Side-chain swaps in a minibinder against RlmN

The target was the probable dual-specificity RNA methyltransferase RlmN from Desulforamulus reducens.

Target sequence: MCRNNNNKLNLRDLNQSEIQHFIKDLGEKPFRADQICRWVFAQGVSSFDEMTNLSKGLRAKLNELTTLSQATILTSQVSAKGDTIKFLFGLPDGHAVESVLMKHTYGNSVCVSTQVGCRMGCLFCASTINGLVRNLSPGEIYDQVLGIQRETGERVSHIVIMGAGEPLDNFDNVLKFLENIHAEYGLNIGYRHITLSTCGLVPRMQELALRKLPITLAVSLHAPNDDLRDKLVPINRRYKIHQLIEACSNYIEITGRRITFEYALLSGINDSDEHVRQLAALLKNLLCHINLIPVNPVEEKEFIRTPPEKVERFRQYLEKVGLNVTVRRELGGDIDAACGQLRRRYESKN

Starting binder: SERERRRREFERAIAEGERTVRENDDPGIQIEAYVQIVIAILEFAYDVPDPLGYVAEARRELRELLESGRLTERQKRQVRQLIKILKNLREILQ

Predicted structure:
């Protein structure tokens, strides 16, 4: 299918430096690039005519040479409690990705997708069922946030990169997205309000550490030993747990920031007394936090949720050995708002 | 090809970092250049024909810098962190 914009440059795919170079090449003064950045990222305009502090001539030139493409909301679902809204965004090439707005008393959080599909193959994740199709561009990631703000009128204060895809497998686009969303010319979201989740792409984790972004890094651990993790999180066959833990230790030492480990409890699989002992031994010397997550059912992957009393024993053991643990409540389970579920349902019906 | 484009990006990044190390006597500037060299190795390890060779060379040079007597304690910590990263990568690539 042909692209909607005939390969025009999408301004939301650029950072400030790239926009400055583009505008300089048009013969415009540097401050015009700063004005354009604010229109593109802070205001999130959908047309060049909205950029009213630019001359009509410059707006016409931008419209000729560039685009402000944006994702289209195909459908949305509101949870019964009203605190969670799942959106399905259509992309120009006919693919779709999901995003989730989560309303909290402290502010609104948006979970964004970074790829169409995912090559990681994790058994509990719907987004891996059909493999990787492609990376999202920085603008396509940004459009999820802008689209939600436009549709709902809600301000977004927190970003969670836990939707479809492995963000570290889309490294450059995700880093450019982070630059733009954090910037004063963008939504000005503090790095400490941004969480990036990875299943353990170790070389990219180490590169991220050297960039010293003060984001929260979450690691999808899900198993306390290699035999089990090889099955649940197939990237473990390439980067074993000891290499992952070394990367986490290096990350903590370089950045001074704790790592959050995600552990989905799966009945009869990773929730035994032996497993909690192994997990405790693995993490006891790291500056970290542990999120224990009740499993979210995925239609093609039949996992059973660990019983609540067993979850509590798991949590209590970890706390007794000095680890910081939270059991995360499932949000939006009645509308399948867990990672990846909405997109697959829509594509199946069409 | 995309692999060839990424390989050329890698070679350019390495050459630029090595030139900076060669042309500057300031350990702080040299360490920042090695940060960029290590980033390039991490980013392109699977796109180049001998990633272990680049890892070994960078580790050797960083050890020489660490033992030079020219580094502050903060700079020694930075260099040790780079060496640890390269050691972990070496184990992965083997």
């Amino acid at each position: 299918m042909c692209r909607n914009n005939n390969n025009k440059l999408n301004l939301r795919d650029l950072n400030q430096s790239e926009i400055q170079h583009f505008i300089k090449d048009l013969g415009e003064k540097p401050f015009r690039a700063d004005q354009i950045c604010r229109w593109v990222f802070a205001q999130g305009v959908s047309s060049f005519d909205e950029m009213t502090n630019l001359s009509k001539g410059l707006r016409a030139k931008l419209n000729e040479l560039t685009t402000l493409s944006q994702a289209t909301i195909l459908t949305s679902q509101v949870s019964a409690k009203g605190d969670t809204i799942k959106f399905l965004f259509g992309l120009p090439d006919g693919h779709a990705v999901e995003s989730v707005l989560m309303k909290h008393t402290y502010g609104n959080s948006v979970c964004v997708s970074t790829q169409v599909g995912c090559r990681m193959g994790c058994l509990f994740c719907a987004s891996t069922i059909n493999g990787l199709v492609r990376n999202l561009s920085p603008g396509e990631i940004y459009d999820q946030v802008l689209g939600i703000q436009r549709e709902t009128g809600e301000r977004v204060s927190h970003i969670v990169i836990m939707g479809a895809g492995e963000p570290l497998d889309n490294f450059d686009n995700v880093l450019k997205f982070l630059e733009n969303i954090h910037a004063e010319y963008g939504l000005n979201i503090g790095y400490r309000h941004i969480t990036l989740s990875t299943c353990g792409l170790v070389p990219r984790m180490q590169e991220l550490a050297l960039r010293k972004l003060p984001i929260t890094l979450a690691v999808s651990l899900h198993a306390p030993n290699d035999d089990l993790r090889d099955k649940l999180v197939p990237i473990n066959r390439r980067y074993k747990i000891h290499q992952l833990i070394e990367a986490c230790s290096n990350y903590i030492e370089i950045t001074g920031r704790r790592i959050t480990f995600e552990y989905a409890l799966l009945s009869g699989i990773n929730d035994s007394d032996e497993h909690v002992r192994q997990l405790a031994a693995l993490l006891k010397n790291l500056l970290c936090h542990i999120n224990l997550i009740p499993v979210n059912p995925v239609e093609e992957k039949e996992f059973i949720r660990t019983p609540p009393e067993k979850v509590e024993r798991f949590r209590q053991y970890l706390e007794k050995v000095g680890l910081n643990v939270t059991v995360r409540r499932e949000l939006g389970g009645d509308i399948d708002a867990a990672c990846g579920q909405l997109r697959r349902r829509y594509e199946s019906k069409n | 090809s995309e692999r060839e484009r990424r390989r050329r990006e890698f070679e350019r990044a390495i050459a630029e970092g090595e030139r900076t190390v060669r042309e500057n006597d300031d350990p702080g500037i040299q360490i920042e250049a090695y940060v960029q060299i290590v980033i390039a190795i991490l980013e392109f390890a699977y796109d180049v024909p001998d990633p272990l060779g680049y890892v070994a060379e960078a580790r050797r040079e960083l050890r020489e810098l660490l033992e030079s007597g020219r580094l502050t304690e903060r700079q020694k910590r930075q260099v040790r962190q780079l060496i640890k990263i390269l050691k972990n990568l070496r184990e992965i690539l083997q």

All structures and effects described here were computed, and none was measured by experiment.

1. The first mutant, E43D, shortened an acidic side chain in the binder's second helix. The baseline, meaning the best design so far, was the starting binder, which could not be placed reliably on the target, so Glu43 had no assignable partners. The predicted effect on binding, judged against that baseline, was a reduction. Asp43 kept the negative charge and the placement stayed uncertain, leaving no contacts to explain the drop.

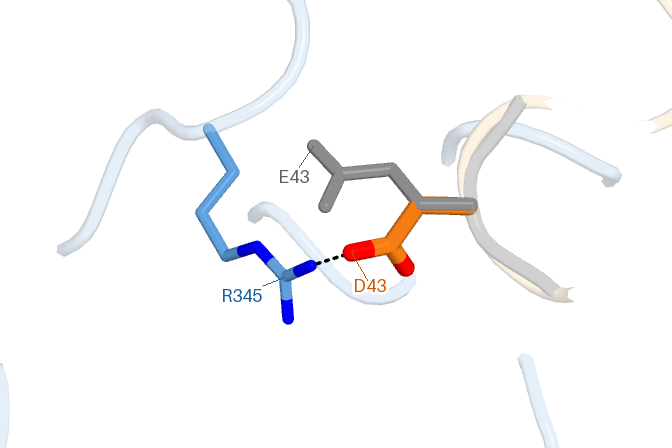
E43D with the old binder laid onto the new pose, showing the old side chain in gray, the new one in orange and target Arg345 in blue. These views use one predicted model apiece and draw its polar contacts as dashes; the discussion ignores those that don't recur across predictions.

2. Y46N traded a large aromatic residue in the same helix for a small amide. Tyr46 had no dependable contacts in the baseline. For this mutant, computed binding to the target was lower. It also lacked a settled pose, so the idea that the ring offered useful packing surface was only a guess. Tyr46 stayed.

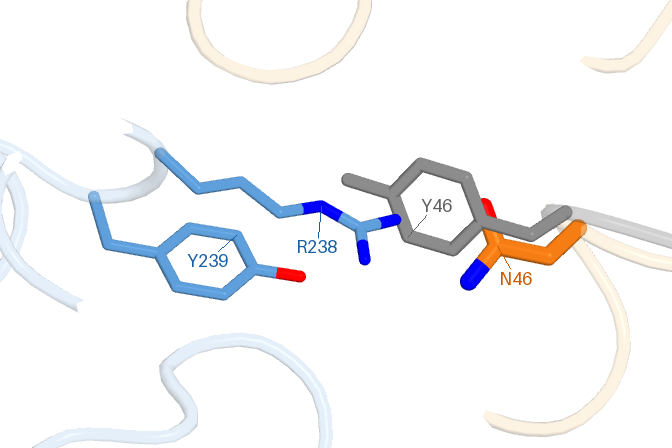
The Y46N swap, shown with target Arg238 and Tyr239.

3. V38A trimmed Val38, another second-helix residue with undefined partners, to a single methyl group. In silico, the swap was expected to lower affinity for the target. No trustworthy interface emerged with Ala38. Lost hydrophobic bulk was a possible cause, though no contacts could confirm it, and the swap was dropped.

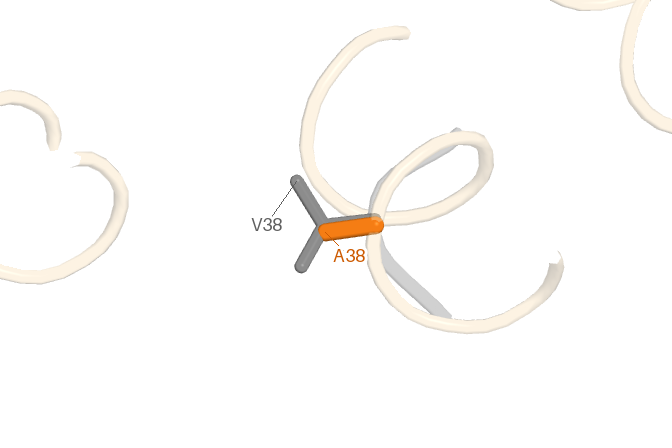
V38A with the old binder overlaid on the new pose and no target residue near enough to draw.

4. I39V removed one carbon from the neighboring Ile39, whose contacts were likewise unknown. With I39V in place, modelled binding stayed about level. This mutant did have a readable interface, in which Val39 rested against target Glu207 and Leu210. Valine probably preserved enough of isoleucine's branched, nonpolar character to stand in for it, but the baseline did not change.

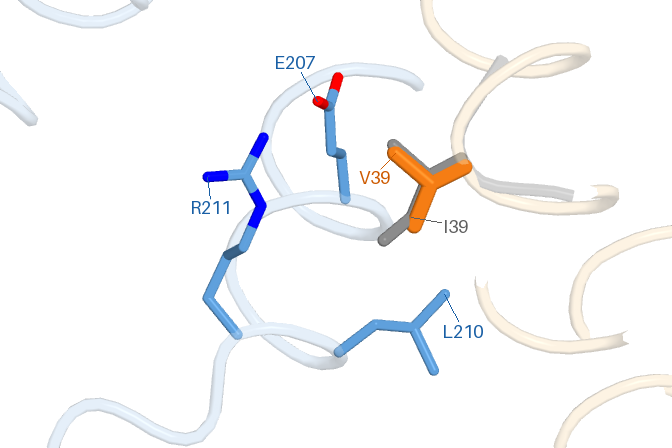
The I39V swap beside target Glu207, Leu210 and Arg211.

5. E91K reversed a charge in the binder's fourth helix, where Glu91 had no established partner. The computed call for E91K was that binding was down. The mutant's position on the target remained unresolved, so the loss could not be traced to any particular charge pair. Glu91 was retained.

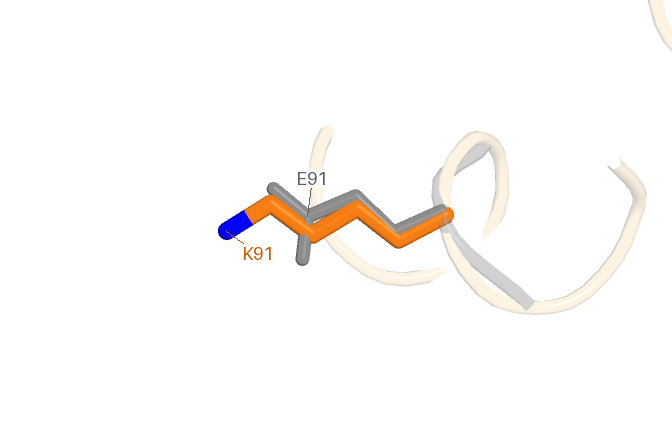
E91K with the old binder superimposed on the new pose and no target residue within drawing range.

6. Y46R replaced binder Tyr46, still without defined contacts, with a long, positively charged side chain. Relative to the baseline, the predicted effect was a reduction in binding. Again there was no reliable pose. Since both asparagine and arginine had fared worse, the position seemed to prefer something tyrosine supplied, perhaps its ring, and tyrosine was kept.

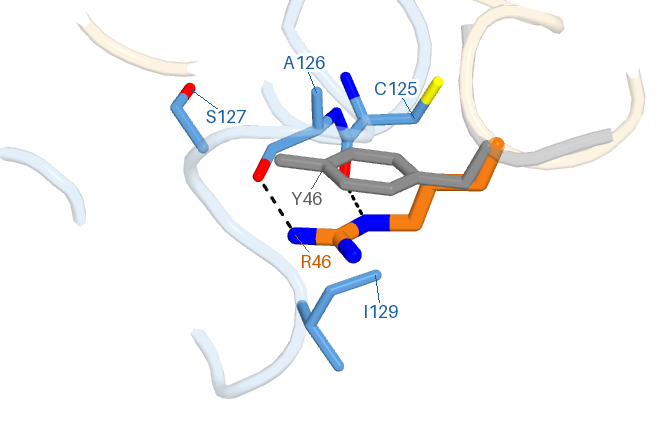
Y46R with the old binder laid onto the new pose, alongside target Cys125, Ala126, Ser127 and Ile129.

7. R6P put a proline early in the binder's first helix, replacing an arginine whose partners could not be assigned. For R6P, predicted binding to the target was roughly steady. Pro6 made no consistent contact with the target. Proline usually disrupts helices, but its nearness to the chain's start may have limited the cost. The swap was not carried forward.

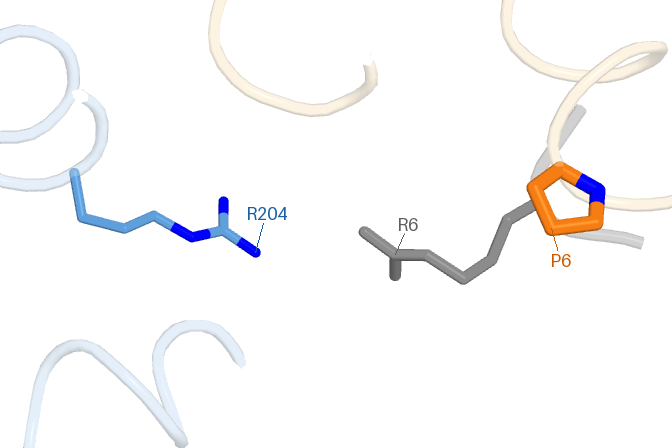
The R6P swap, shown with target Arg204.

8. L82I moved the branch point of a fourth-helix side chain without changing its size. Leu82 had no reliably placed target neighbors. In silico, L82I was expected to weaken affinity. The pose stayed ambiguous, so contacts offered no explanation, although branching next to the backbone may have suited the helix less well. The starting binder remained the baseline.

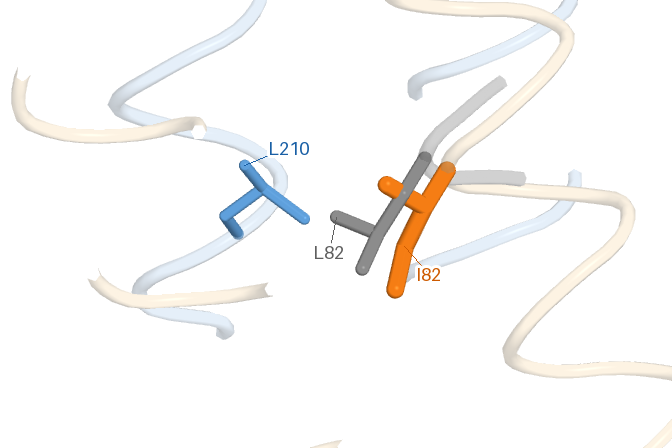
The L82I swap next to target Leu210.

9. E43K reversed the charge of binder Glu43, which had no defined partners in the baseline. With E43K in place, predicted binding rose sharply. The binder now had a well-defined pose, in which Lys43 formed salt bridges with target Asp172 and Glu207 and also lay against Glu207. Target Arg204 and Arg211 were close enough to repel it, but the acids apparently dominated. That would also explain why neither glutamate nor aspartate had suited this position. This mutant became the baseline.

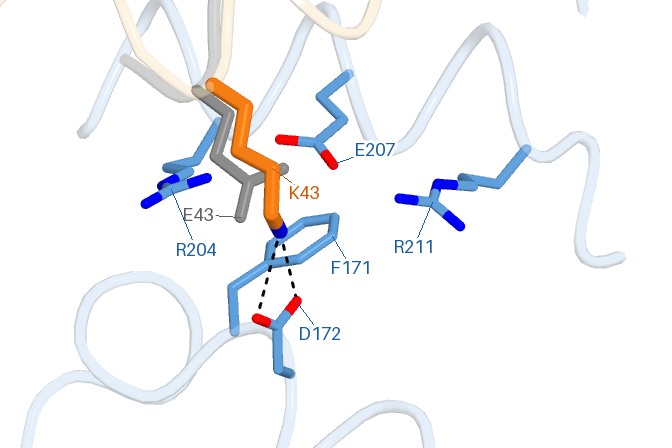
The E43K swap among target Phe171, Asp172, Arg204, Glu207 and Arg211.

10. N88L exchanged a polar fourth-helix residue for a hydrophobic one of similar size. Asn88 had hydrogen-bonded to target Gln206 and the backbone of Gln243, while touching Gln206 and Glu246. The computed call was that binding was up by a wide margin. Leu88 settled against target Val202, Gln243, Glu246 and Ala247, and covering the nonpolar valine and alanine probably outweighed the lost hydrogen bonds. Elsewhere, binder Val38 met target Leu210, binder Glu91 came near the similarly charged target Glu246, and binder Ile92 lost touch with target Gln243. N88L joined E43K in the baseline.

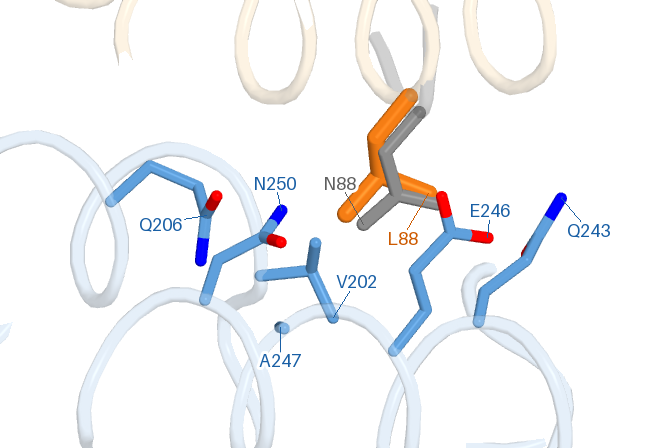
The N88L swap with target Val202, Gln206, Gln243, Glu246, Ala247 and Asn250.

11. E18K flipped a charge in the binder's first helix, where Glu18 made no persistent target contact. Judged against the baseline, the predicted effect on binding was an improvement. Lys18 made no persistent contact either, and the only addition was a backbone hydrogen bond between binder Ile85 and target Gln206. Local contacts therefore did not explain the gain. Longer-range electrostatics or a small shift in the helical bundle might have contributed. The swap was kept.

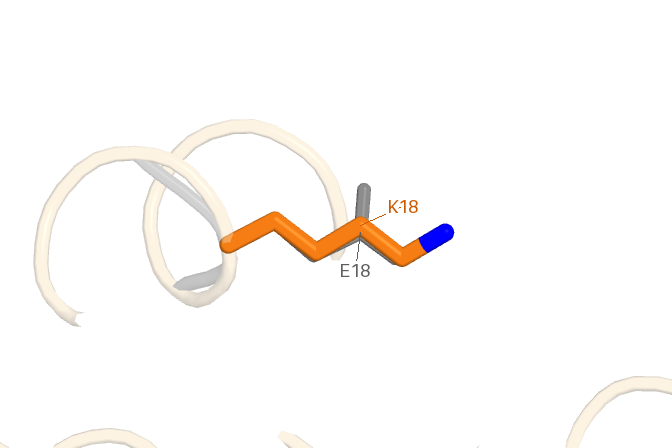
The E18K swap, with no target residue close enough to show.

12. K84R exchanged one positive side chain for another in the fourth helix, where Lys84 formed a salt bridge with target Glu253. For this mutant, modelled binding was essentially steady. Arg84 made the same bridge, suggesting that the charge mattered more than the group carrying it. The baseline kept Lys84.

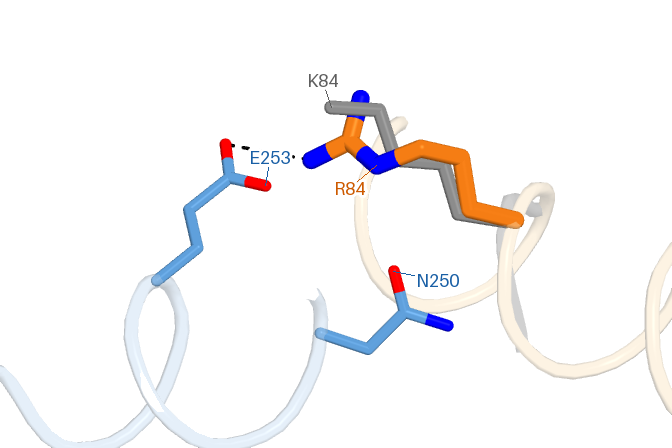
The K84R swap near target Asn250 and Glu253.

13. L88E introduced an acid where binder Leu88 was nestled among target Val202, Gln206, Gln243, Glu246 and Ala247. In silico, the swap was expected to lower affinity. Glu88 hydrogen-bonded to target Gln206 and Asn250, but gave up Val202 and Ala247 and sat against the negatively charged Glu246. Among other shifts, binder Leu42 and Lys43 gained backbone hydrogen bonds to target Arg204, while Lys43 lost its bridge to target Glu207 and binder Gln81 lost its bond to the target's Glu253 backbone. The new hydrogen bonds apparently could not offset the repulsion and lost packing, and Leu88 stayed.

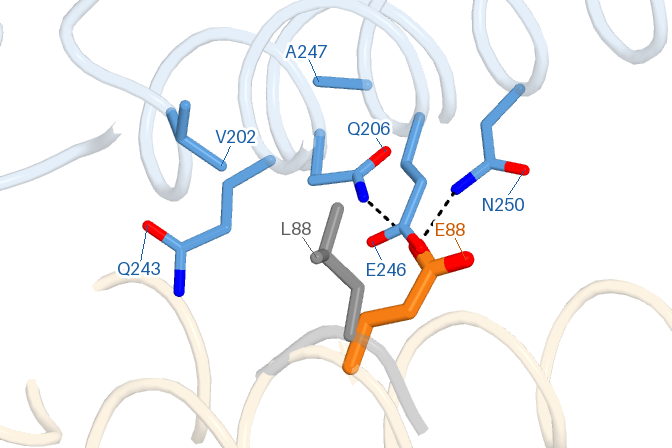
The L88E swap surrounded by target Val202, Gln206, Gln243, Glu246, Ala247 and Asn250.

14. K43N substituted a short, neutral amide for binder Lys43, which bridged target Asp172 and Glu207 near Arg204 and Arg211. With K43N in place, predicted binding fell. Asn43 hydrogen-bonded to target Arg204, but the salt bridges disappeared, as did the hydrogen bond from binder Tyr46 to target Tyr239. This suggested that lysine did more than remove an unfavorable acid, and that its own charge and reach counted. Lys43 was retained.

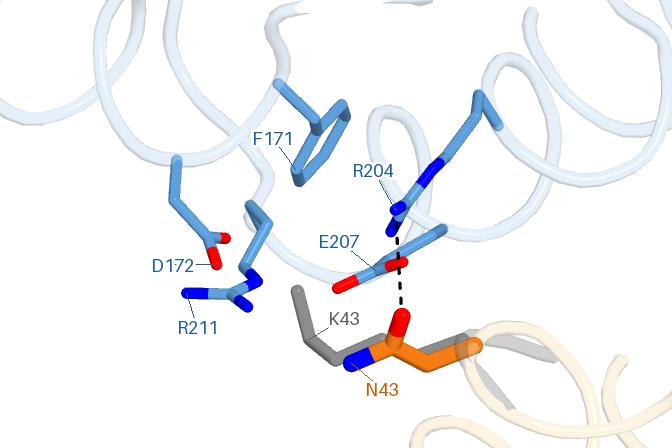
The K43N swap with target Phe171, Asp172, Arg204, Glu207 and Arg211.

The best design overall was E18K/E43K/N88L, with a confidently modelled interface and far better predicted binding than the starting binder.

Final binder: SERERRRREFERAIAEGKRTVRENDDPGIQIEAYVQIVIAILKFAYDVPDPLGYVAEARRELRELLESGRLTERQKRQVRQLIKILKLLREILQ

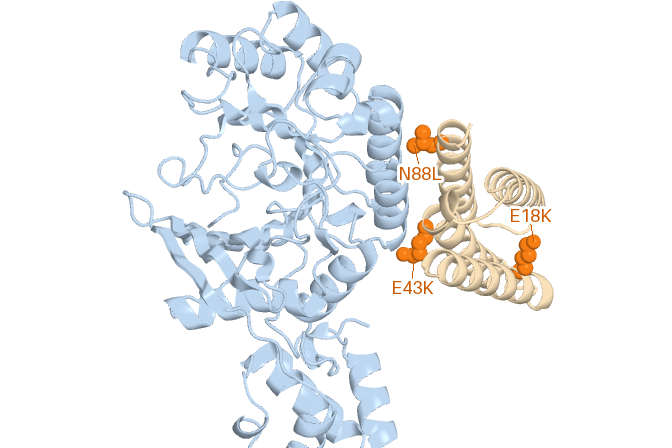
The whole final complex, with the target in pale blue, the binder in pale orange and the E18K/E43K/N88L side chains as orange spheres.

The predictions favored a binder that presented its second and fourth helices to a largely helical target surface. The biggest gains came from a long, positive side chain at binder position 43, reaching target Asp172 and Glu207, and a hydrophobic leucine at 88, covering target Val202 and Ala247. Away from the interface, lysine was preferred to glutamate at binder position 18, for unclear reasons.

Around those anchors, the favored design used nonpolar packing. Binder Val38, Ile39, Leu82 and Ile85 gathered around target Leu210, binder Leu42 lay on target Pro203, and binder Ile92 met target Val202 and Tyr239. Binder Tyr46 leaned on target Arg238 and hydrogen-bonded to Tyr239, while either lysine or arginine at binder position 84 paired with target Glu253. Valine was tolerated at 39.

The predictions argued against an acid or a short amide at binder position 43, and against trading hydrophobic packing at 88 for hydrogen bonds. They also disfavored alanine at 38, asparagine or arginine at 46, isoleucine at 82 and lysine at 91, although those swaps were tested only in the starting binder, whose pose was uncertain.